# Substitutions in a minibinder against a Flavobacteriaceae thioredoxin

The target is a thioredoxin from Flavobacteriaceae, a member of a family of small proteins known for thiol–disulfide exchange.

Target sequence: MYQKLLILIIFFSSTCLGFSQEKSTDELTELVEWVYNVDEGIKLGEKADKDVIIYFGMKKCVPCRFIKKYAFVTEEFKEYSKKFVMVKIYDDLDKENTENQEYVKKYREIYGIESVPTMVLLKRNGEQDSFFTYVRKPDDLINQIEEYYN

The starting binder is a helical miniprotein of 77 residues: MRIIRKIREFLRVLRERGYLDAYRELERALREAERMERRIRGRNRREERRRIRRMLNRALERVIRRYPRAIDLFIAL

Predicted structure:
Amino acid sequence: MYQKLLILIIFFSSTCLGFSQEKSTDELTELVEWVYNVDEGIKLGEKADKDVIIYFGMKKCVPCRFIKKYAFVTEEFKEYSKKFVMVKIYDDLDKENTENQEYVKKYREIYGIESVPTMVLLKRNGEQDSFFTYVRKPDDLINQIEEYYN
Amino acid sequence: MRIIRKIREFLRVLRERGYLDAYRELERALREAERMERRIRGRNRREERRRIRRMLNRALERVIRRYPRAIDLFIAL
């Protein structure tokens, strides 16, 4: 009983504090070496014999802020991510940034992306997967990706 | 499978917090996944596990999309 109550209290506190921390999280610097063009990322993957991960994210996306805070800003995930060519498609929700809005729309249609955050995994053997990512802890993202390899 | 364990835990929370429609939808997907896992045969194990994972991931995505207030409950797990 006490542990369930503590979990609920932490959860509610995290939700309220999450809005405050979300603004702070926006200022953090991601350590992942991102490629911002899908075709370029695929070519780099072919050249380096690496699988490609395409991350679809969005501004004002709570789960996206958790992925940034607990993975993308960390040395642990930076080192892990070197196994891949990491491509980022980020909807900045700026209607006046028409080039980016068209780019996001194009690739969401190509890969059938219905919600964010979603990762598309393009393997060297031609296999393709996509998954809605559910990250809370640093290892969660790594573990989720690894499930598609075993 | 890790996603199966995570979904079982989420189901308990959904039931406790009264998200009964979300609970029923996700429970149905989990039961189907468990049936599929029991039928997995040797050489196709990796492909079948991937198919199960995709089905469960899609079911989870739909529940979170339809019941946005439940997303914080899932992330907290």
């Amino acid at each position: 009983m006490y542990q369930k109550l503590l979990i609920l209290i932490i959860f509610f506190s995290s939700t309220c504090l999450g809005f405050s921390q979300e603004k702070s999280t926006d200022e953090l610097t991601e350590l992942v070496e991102w490629v911002y063009n899908v075709d370029e990322g695929i070519k780099l993957g072919e050249k380096a014999d690496k699988d490609v991960i395409i991350y679809f994210g969005m501004k004002k996306c709570v789960p996206c802020r958790f992925i940034k805070k607990y993975a993308f800003v960390t040395e642990e995930f930076k080192e892990y991510s070197k196994k891949f060519v990491m491509v980022k498609i980020y909807d900045d929700l700026d209607k006046e940034n028409t080039e980016n809005q068209e780019y996001v729309k194009k690739y969401r249609e190509i890969y059938g992306i219905e919600s964010v955050p979603t990762m598309v995994l393009l393997k060297r053997n031609g296999e393709q997967d996509s998954f809605f990512t559910y990250v809370r802890k640093p290892d969660d993202l790594i573990n989720q990706i690894e499930e598609y390899y075993n | 499978m890790r996603i199966i364990r995570k979904i079982r835990e989420f189901l308990r929370v959904l039931r406790e917090r009264g998200y009964l429609d979300a609970y029923r939808e996700l429970e149905r997907a989990l039961r189907e996944a468990e049936r599929m896992e029991r039928r997995i045969r040797g050489r196709n194990r990796r492909e079948e596990r991937r198919r199960i994972r995709r089905m469960l991931n899609r079911a989870l995505e739909r529940v979170i999309r339809r019941y946005p207030r439940a997303i914080d409950l899932f992330i907290a797990l």

The site on the target spans a strand region around Glu127, Asp129 and Phe132, loops bearing Ser115 and Tyr134, a helix carrying Glu147 and Tyr148, and a patch near Pro63 and Phe66. All structures and outcomes here come from a prediction model rather than measurement, and real binding may differ. Each mutant is built on and compared with the template, the best design so far.

## A76I

Ala76, in the binder's fourth helix, has no steady contact with the target. The substitution is predicted to be tolerated, and the template stays as it is. Isoleucine finds no lasting partner either, so its extra bulk probably adds nothing to the interface.

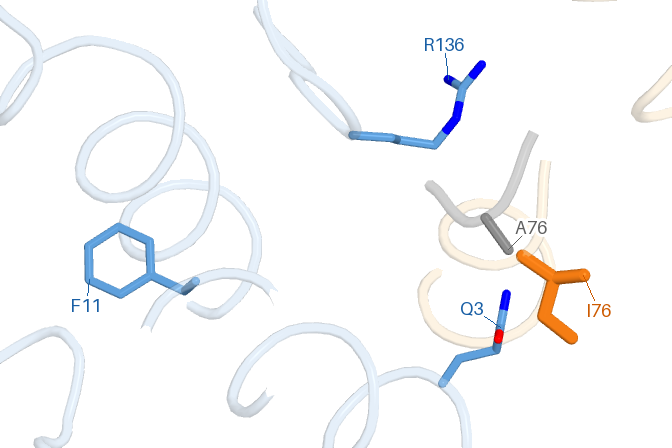
A76I near target Gln3, Phe11 and Arg136, with the old side chain in gray, the new one in orange and target residues in blue. The close-ups each come from a single predicted structure, whose polar contacts are dashed; the description keeps to bonds found in a majority of the models.

## R2Y and I75M

Arg2, in the binder's first helix, lies against target Asn143 and forms a salt bridge with Glu147. Ile75, in the fourth helix, rests on target Pro63 and Phe66. Predicted affinity rises, and this mutant becomes the template.

Tyr2 lies along target Tyr134, Asn143, Gln144 and Glu147, hydrogen bonds to Asp140, and bonds to Glu147 through its backbone. Met75 keeps the old contacts and adds target Arg136. Binder Ile3 also settles onto the target, although the salt bridges from binder Arg50 to Glu127 and from Arg53 to Glu147 disappear. Broader packing may outweigh the lost charge pairs, but neither substitution can be credited alone.

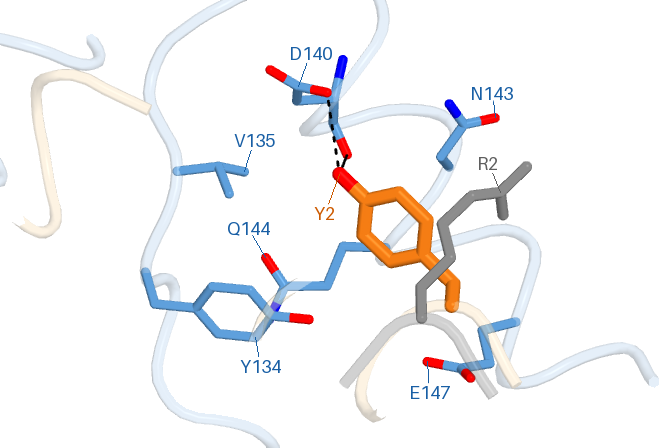
R2Y with target Tyr134, Asp140, Asn143, Gln144 and Glu147.

## I3W and R50M

Binder Ile3 touches target Tyr134 and Glu147, with a backbone hydrogen bond to the latter. Arg50, in the third helix, pairs with target Asp129 and hydrogen bonds to the backbone of Gln128. The mutant scores below the template.

Trp3 retains only Tyr134, Met50 turns to target Tyr148, and binder Tyr2 loses its hydrogen bonds to the Asp140 side chain and to Glu147. A bulky ring unsettling the first helix or the missing charge at position 50 could each be responsible.

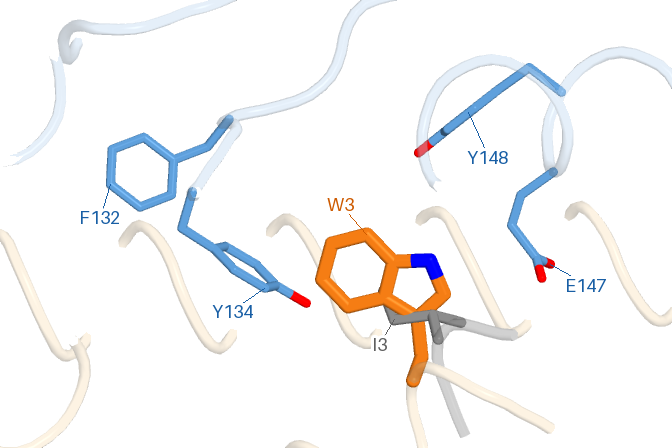
I3W with target Phe132, Tyr134, Glu147 and Tyr148.

## L60W

Leu60, in the binder's third helix, sits against target Tyr134. Tryptophan here is predicted to diminish binding. It reaches target Phe132 as well as Tyr134, but binder Asn57 loses its packing and hydrogen bond with Phe132. The large ring seems to gain its contact at a neighbor's expense.

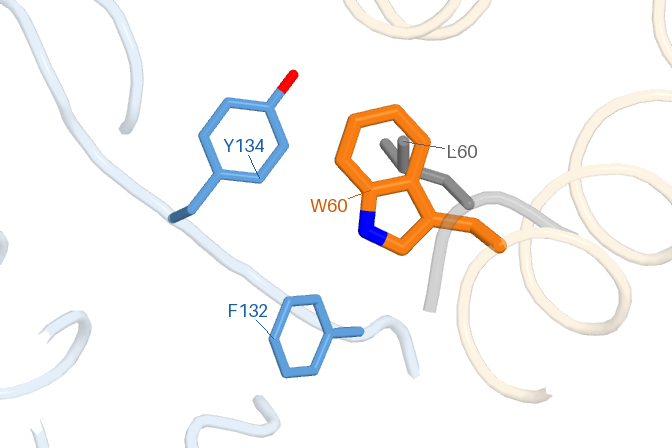
L60W with target Phe132 and Tyr134.

## E61D

Glu61, also in the third helix, hydrogen bonds to target Ser115 and leans on Ser115 and Phe132. Predicted affinity is lower with aspartate. The hydrogen bond survives, but the packing goes and the carboxylate sits near target Glu114, a like charge. Binder Ile3 also loses its contacts. Glutamate's extra methylene probably lets it bond and pack at once.

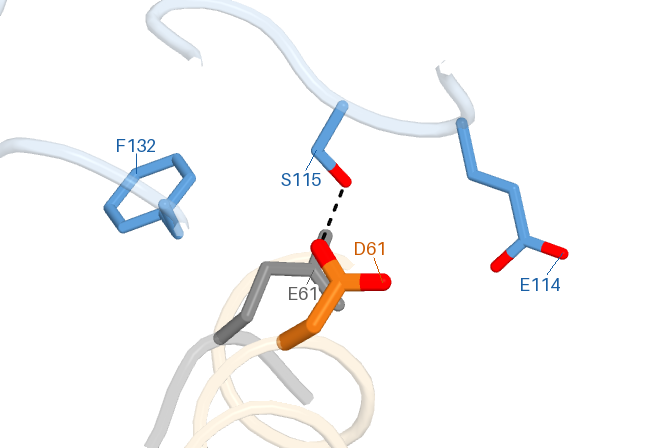
E61D with target Glu114, Ser115 and Phe132.

## M1N

Met1, at the binder's N-terminus, only grazes target Glu147. The substitution is predicted to be damaging. Asn1 makes a backbone hydrogen bond to Glu147, while binder Arg50 trades its bond to target Gln128 for a salt bridge with Glu127, and binder Arg53 leaves Tyr148. These mixed changes offer no clear explanation.

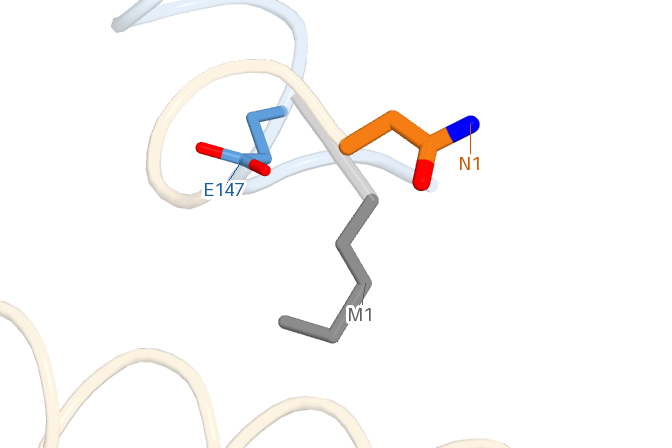
M1N with target Glu147.

## R50I

In the template, binder Arg50 forms a salt bridge with target Asp129 and a hydrogen bond to the Gln128 backbone. Predicted affinity falls with isoleucine. Like methionine before it, Ile50 contacts target Tyr148 instead, and binder Arg46 loses its salt bridge with Glu127. Nonpolar contact appears to be a poor replacement for a positive charge facing this acidic strand.

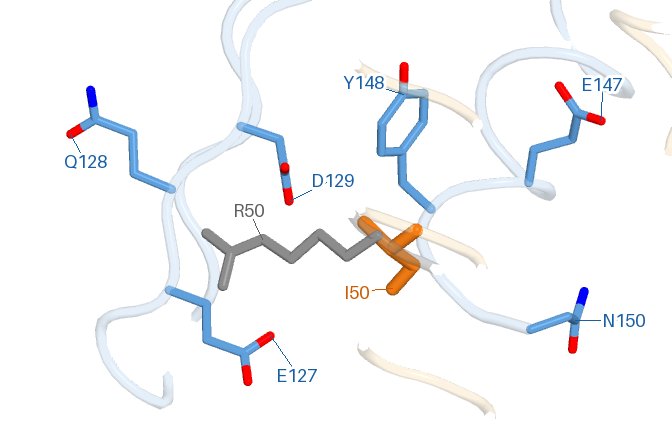
R50I with target Glu127, Gln128, Asp129 and Tyr148.

## M1N and R65I

Binder Met1 brushes target Glu147, and Arg65, in the third helix, makes only glancing contact with target Glu114 and Ser115. Together the substitutions score below the template. Asn1 remains marginal and Ile65 rests on Ser115, while binder Ile3 leaves target Tyr134 and binder Arg46 loses Glu127. Since M1N is unfavorable by itself, R65I need not be the cause.

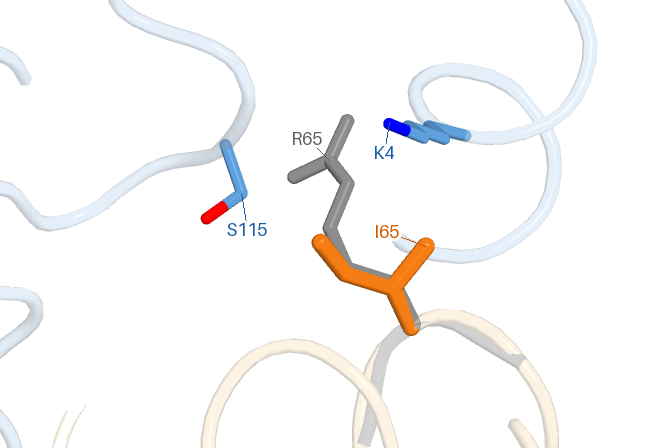
R65I with target Lys4 and Ser115, the old binder superimposed on the new pose.

## R53Y and I64R

Both positions lie in the binder's third helix. Arg53 lies across target Glu147 and Tyr148 and hydrogen bonds to the Glu147 backbone, while Ile64 covers target Phe132. Predicted affinity falls sharply.

The model cannot place this mutant with confidence, so there are no new contacts to interpret. A rigid ring at 53 or a charge replacing nonpolar contact at 64 could be disruptive, and their effects cannot be separated.

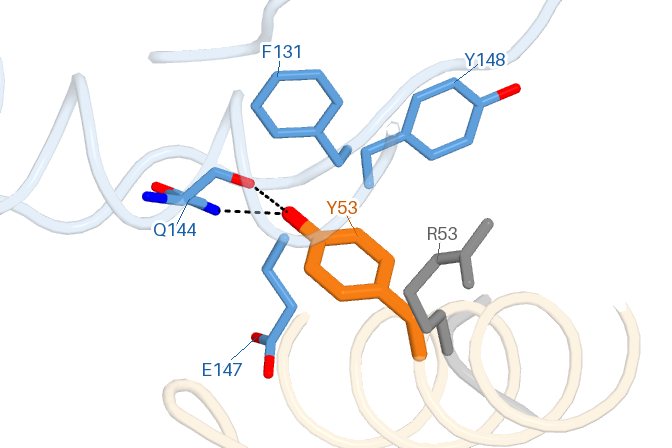
R53Y with target Phe131, Gln144, Glu147 and Tyr148.

## R50E

This substitution reverses the charge of binder Arg50, the partner of target Asp129 and the Gln128 backbone. The mutant scores far below the template. Glu50 makes neither interaction and lies close to target Glu127, and binder Ile3 loses its hold on Glu147. Repulsion added to a lost salt bridge would explain why glutamate fares worse than the neutral replacements.

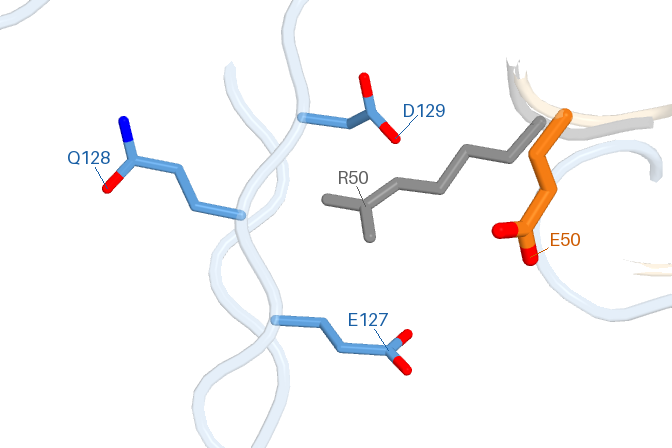
R50E with target Glu127, Gln128 and Asp129.

## R53H

Binder Arg53 spans target Glu147 and Tyr148, with a hydrogen bond to the Glu147 backbone. Histidine is predicted to diminish binding. It touches the same residues and hydrogen bonds to Tyr148 instead, but binder Ile3 comes away from target Tyr134 and Glu147. The polar ring may fit in a way that disturbs the nearby first helix.

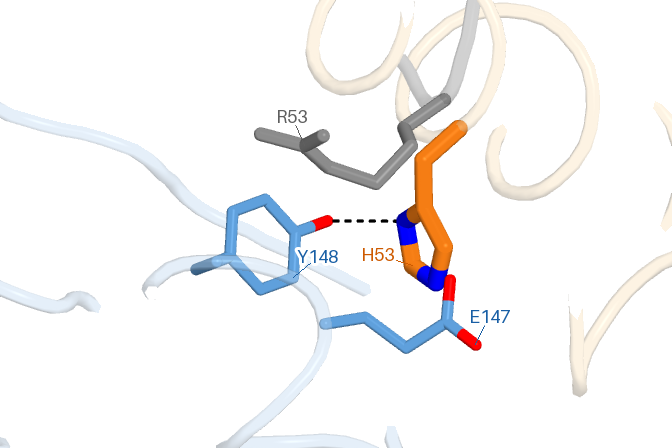
R53H with target Glu147 and Tyr148.

## K6L and R65M

Lys6, in the binder's first helix, rests on target Tyr134, and binder Arg65 skims target Glu114 and Ser115. Predicted affinity is essentially unchanged, so the template is retained. Leu6 keeps the Tyr134 contact and Met65 meets Ser115, while binder Tyr2 and Ile3 lose some packing. Neither positive charge seems essential, though opposing effects could be canceling.

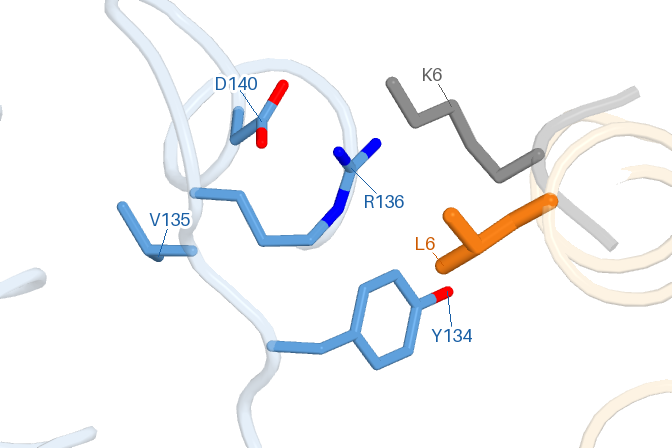
K6L with target Tyr134, Val135, Arg136 and Asp140.

## R54I

Arg54, in the binder's third helix, forms a salt bridge with target Asp129. Predicted affinity is lower for the mutant. Ile54 hardly reaches the aspartate and no other contact changes, which points to the lost salt bridge as the likely cause.

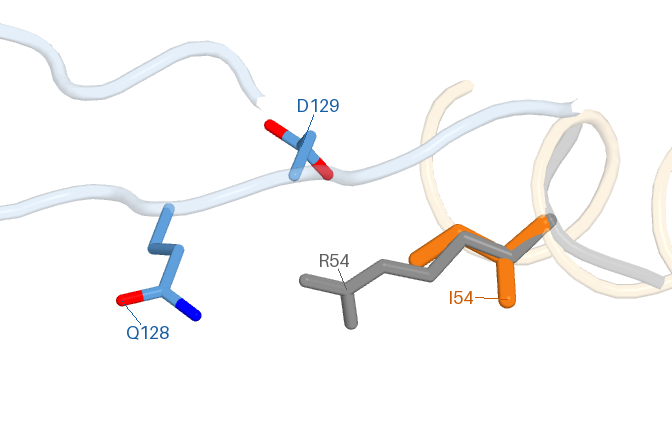
R54I with target Gln128 and Asp129.

## R46E

Arg46, earlier in the same binder helix, pairs with target Glu127 but also sits near the like-charged Lys123. The reversal is predicted to be damaging. Glu46 finds no stable partner, not even Lys123, and binder Arg50 loses its bonds to target Gln128 and Asp129. The acidic residues appear to matter more here than the lysine does.

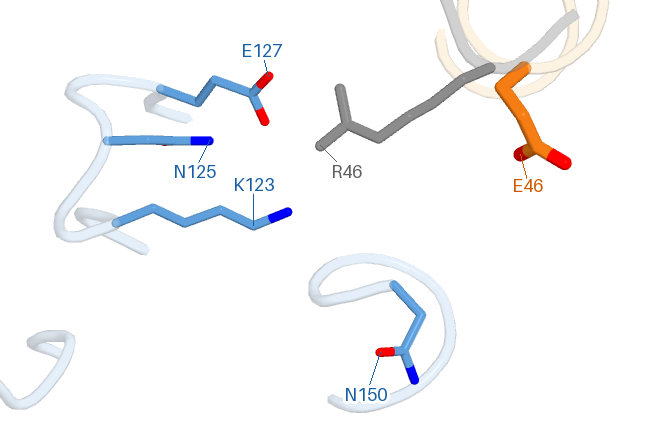
R46E with target Lys123, Asn125, Glu127 and Asn150.

## R53L

Binder Arg53 packs against target Glu147 and Tyr148 and donates a hydrogen bond to the Glu147 backbone. Leucine is predicted to boost binding, and the mutant becomes the template, with R2Y and I75M carried along.

Leu53 keeps the packing without the hydrogen bond. Arginine had already lost its salt bridge here, so its charge may have contributed little. A compact aliphatic side chain plausibly fits this surface better than arginine or the rings tried earlier.

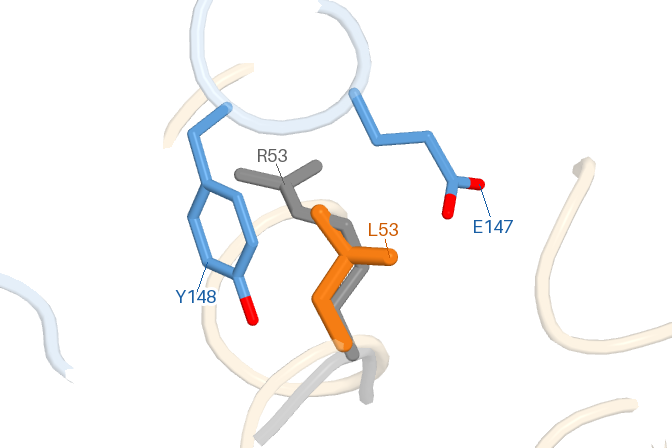
R53L with target Glu147 and Tyr148.

## N57V

Asn57, midway along the binder's third helix, touches target Phe131 and Phe132 and hydrogen bonds to the Phe132 backbone. The valine mutant scores below the new template. Val57 contacts only Phe131. Despite the aromatic surroundings, the position seems to need a polar group to satisfy the target's backbone.

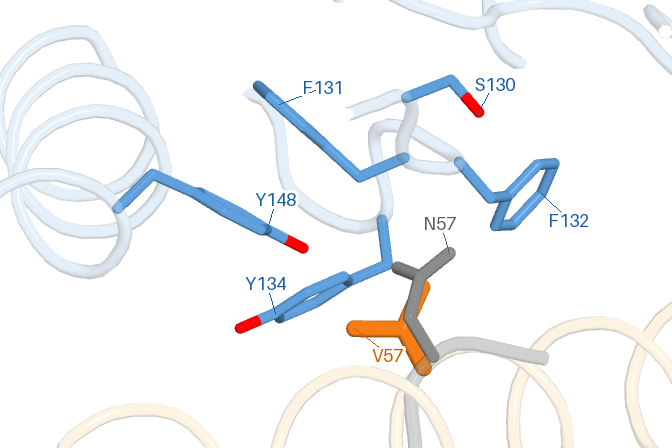
N57V with target Phe131, Phe132, Tyr134 and Tyr148.

## F74Y

Phe74, in the binder's fourth helix, lies against target Tyr134. The substitution is predicted to be advantageous and is carried into the template.

Tyr74 keeps that contact, and its hydroxyl makes no evident hydrogen bond to the target. Binder Ile64 and Ile71 now also meet Tyr134, and binder Met75 reaches target Tyr70, while binder Lys6 and Tyr2 give up some packing. The benefit may come from a resettling of nonpolar side chains around Tyr134.

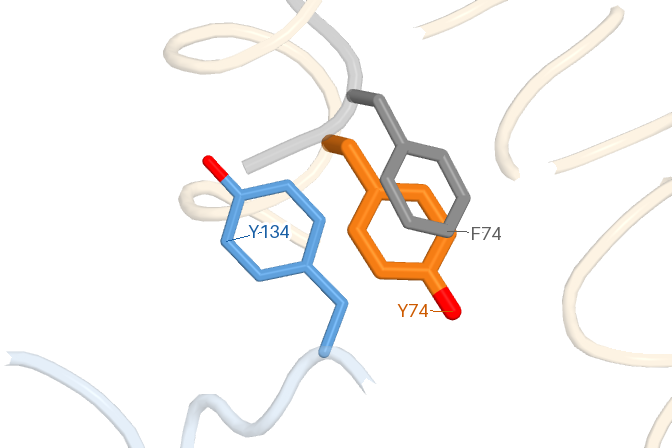
F74Y with target Tyr134.

## I71K

Ile71, in the binder's fourth helix, now rests on target Tyr134. With lysine, predicted affinity falls. Lys71 makes only faint contact with target Pro63 and Tyr134, and binder Met75 loses target Tyr70, Val135 and Arg136. A flexible, charged side chain probably loosens this helix's hydrophobic contact.

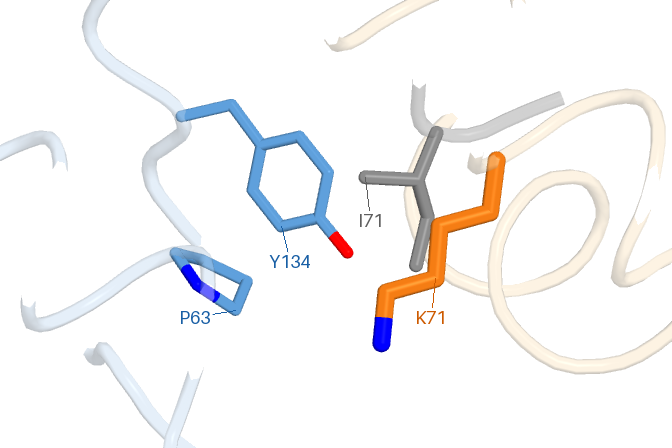
I71K with target Pro63 and Tyr134.

## The resulting design

The best design carries R2Y, R53L, F74Y and I75M. It scores far above the starting binder, and its interface is predicted with confidence.

Final sequence: MYIIRKIREFLRVLRERGYLDAYRELERALREAERMERRIRGRNRREERRRILRMLNRALERVIRRYPRAIDLYMAL

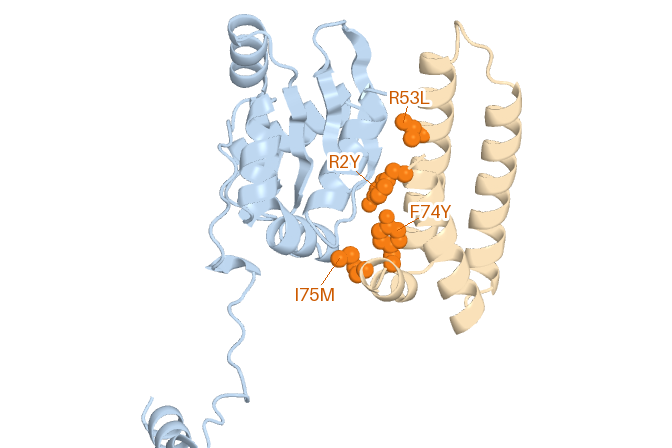
The final complex, with the target in pale blue, the binder in pale orange and the side chains that differ from the start as orange spheres.

## What this target wants from a binder

The predictions favor positive charge opposite target Glu127 and Asp129, supplied by arginines at binder positions 46, 50 and 54. Nonpolar replacements at 50 and 54 lower predicted affinity, as do acidic ones at 46 and especially 50.

Along the target helix, the favored arrangement has binder Leu53 on Glu147 and Tyr148, and Tyr2 hydrogen bonding to Asp140, with Ile3 and Arg49 also engaging Glu147. Tyr2 was only ever introduced together with Met75, so their separate contributions are unknown. Beside target Phe132, the model prefers binder Asn57 for its bond to the target backbone and Glu61 for its reach.

Target Tyr134 is best met by nonpolar and aromatic side chains, here binder Ile64, Ile71 and Tyr74, with Met75 extending the contact to target Phe66, Tyr70, Val135 and Arg136. The predictions argue against lysine at binder position 71, tryptophan at 60, histidine at 53 and asparagine at 1, while the changes tried at 6, 65 and 76 bring no predicted gain.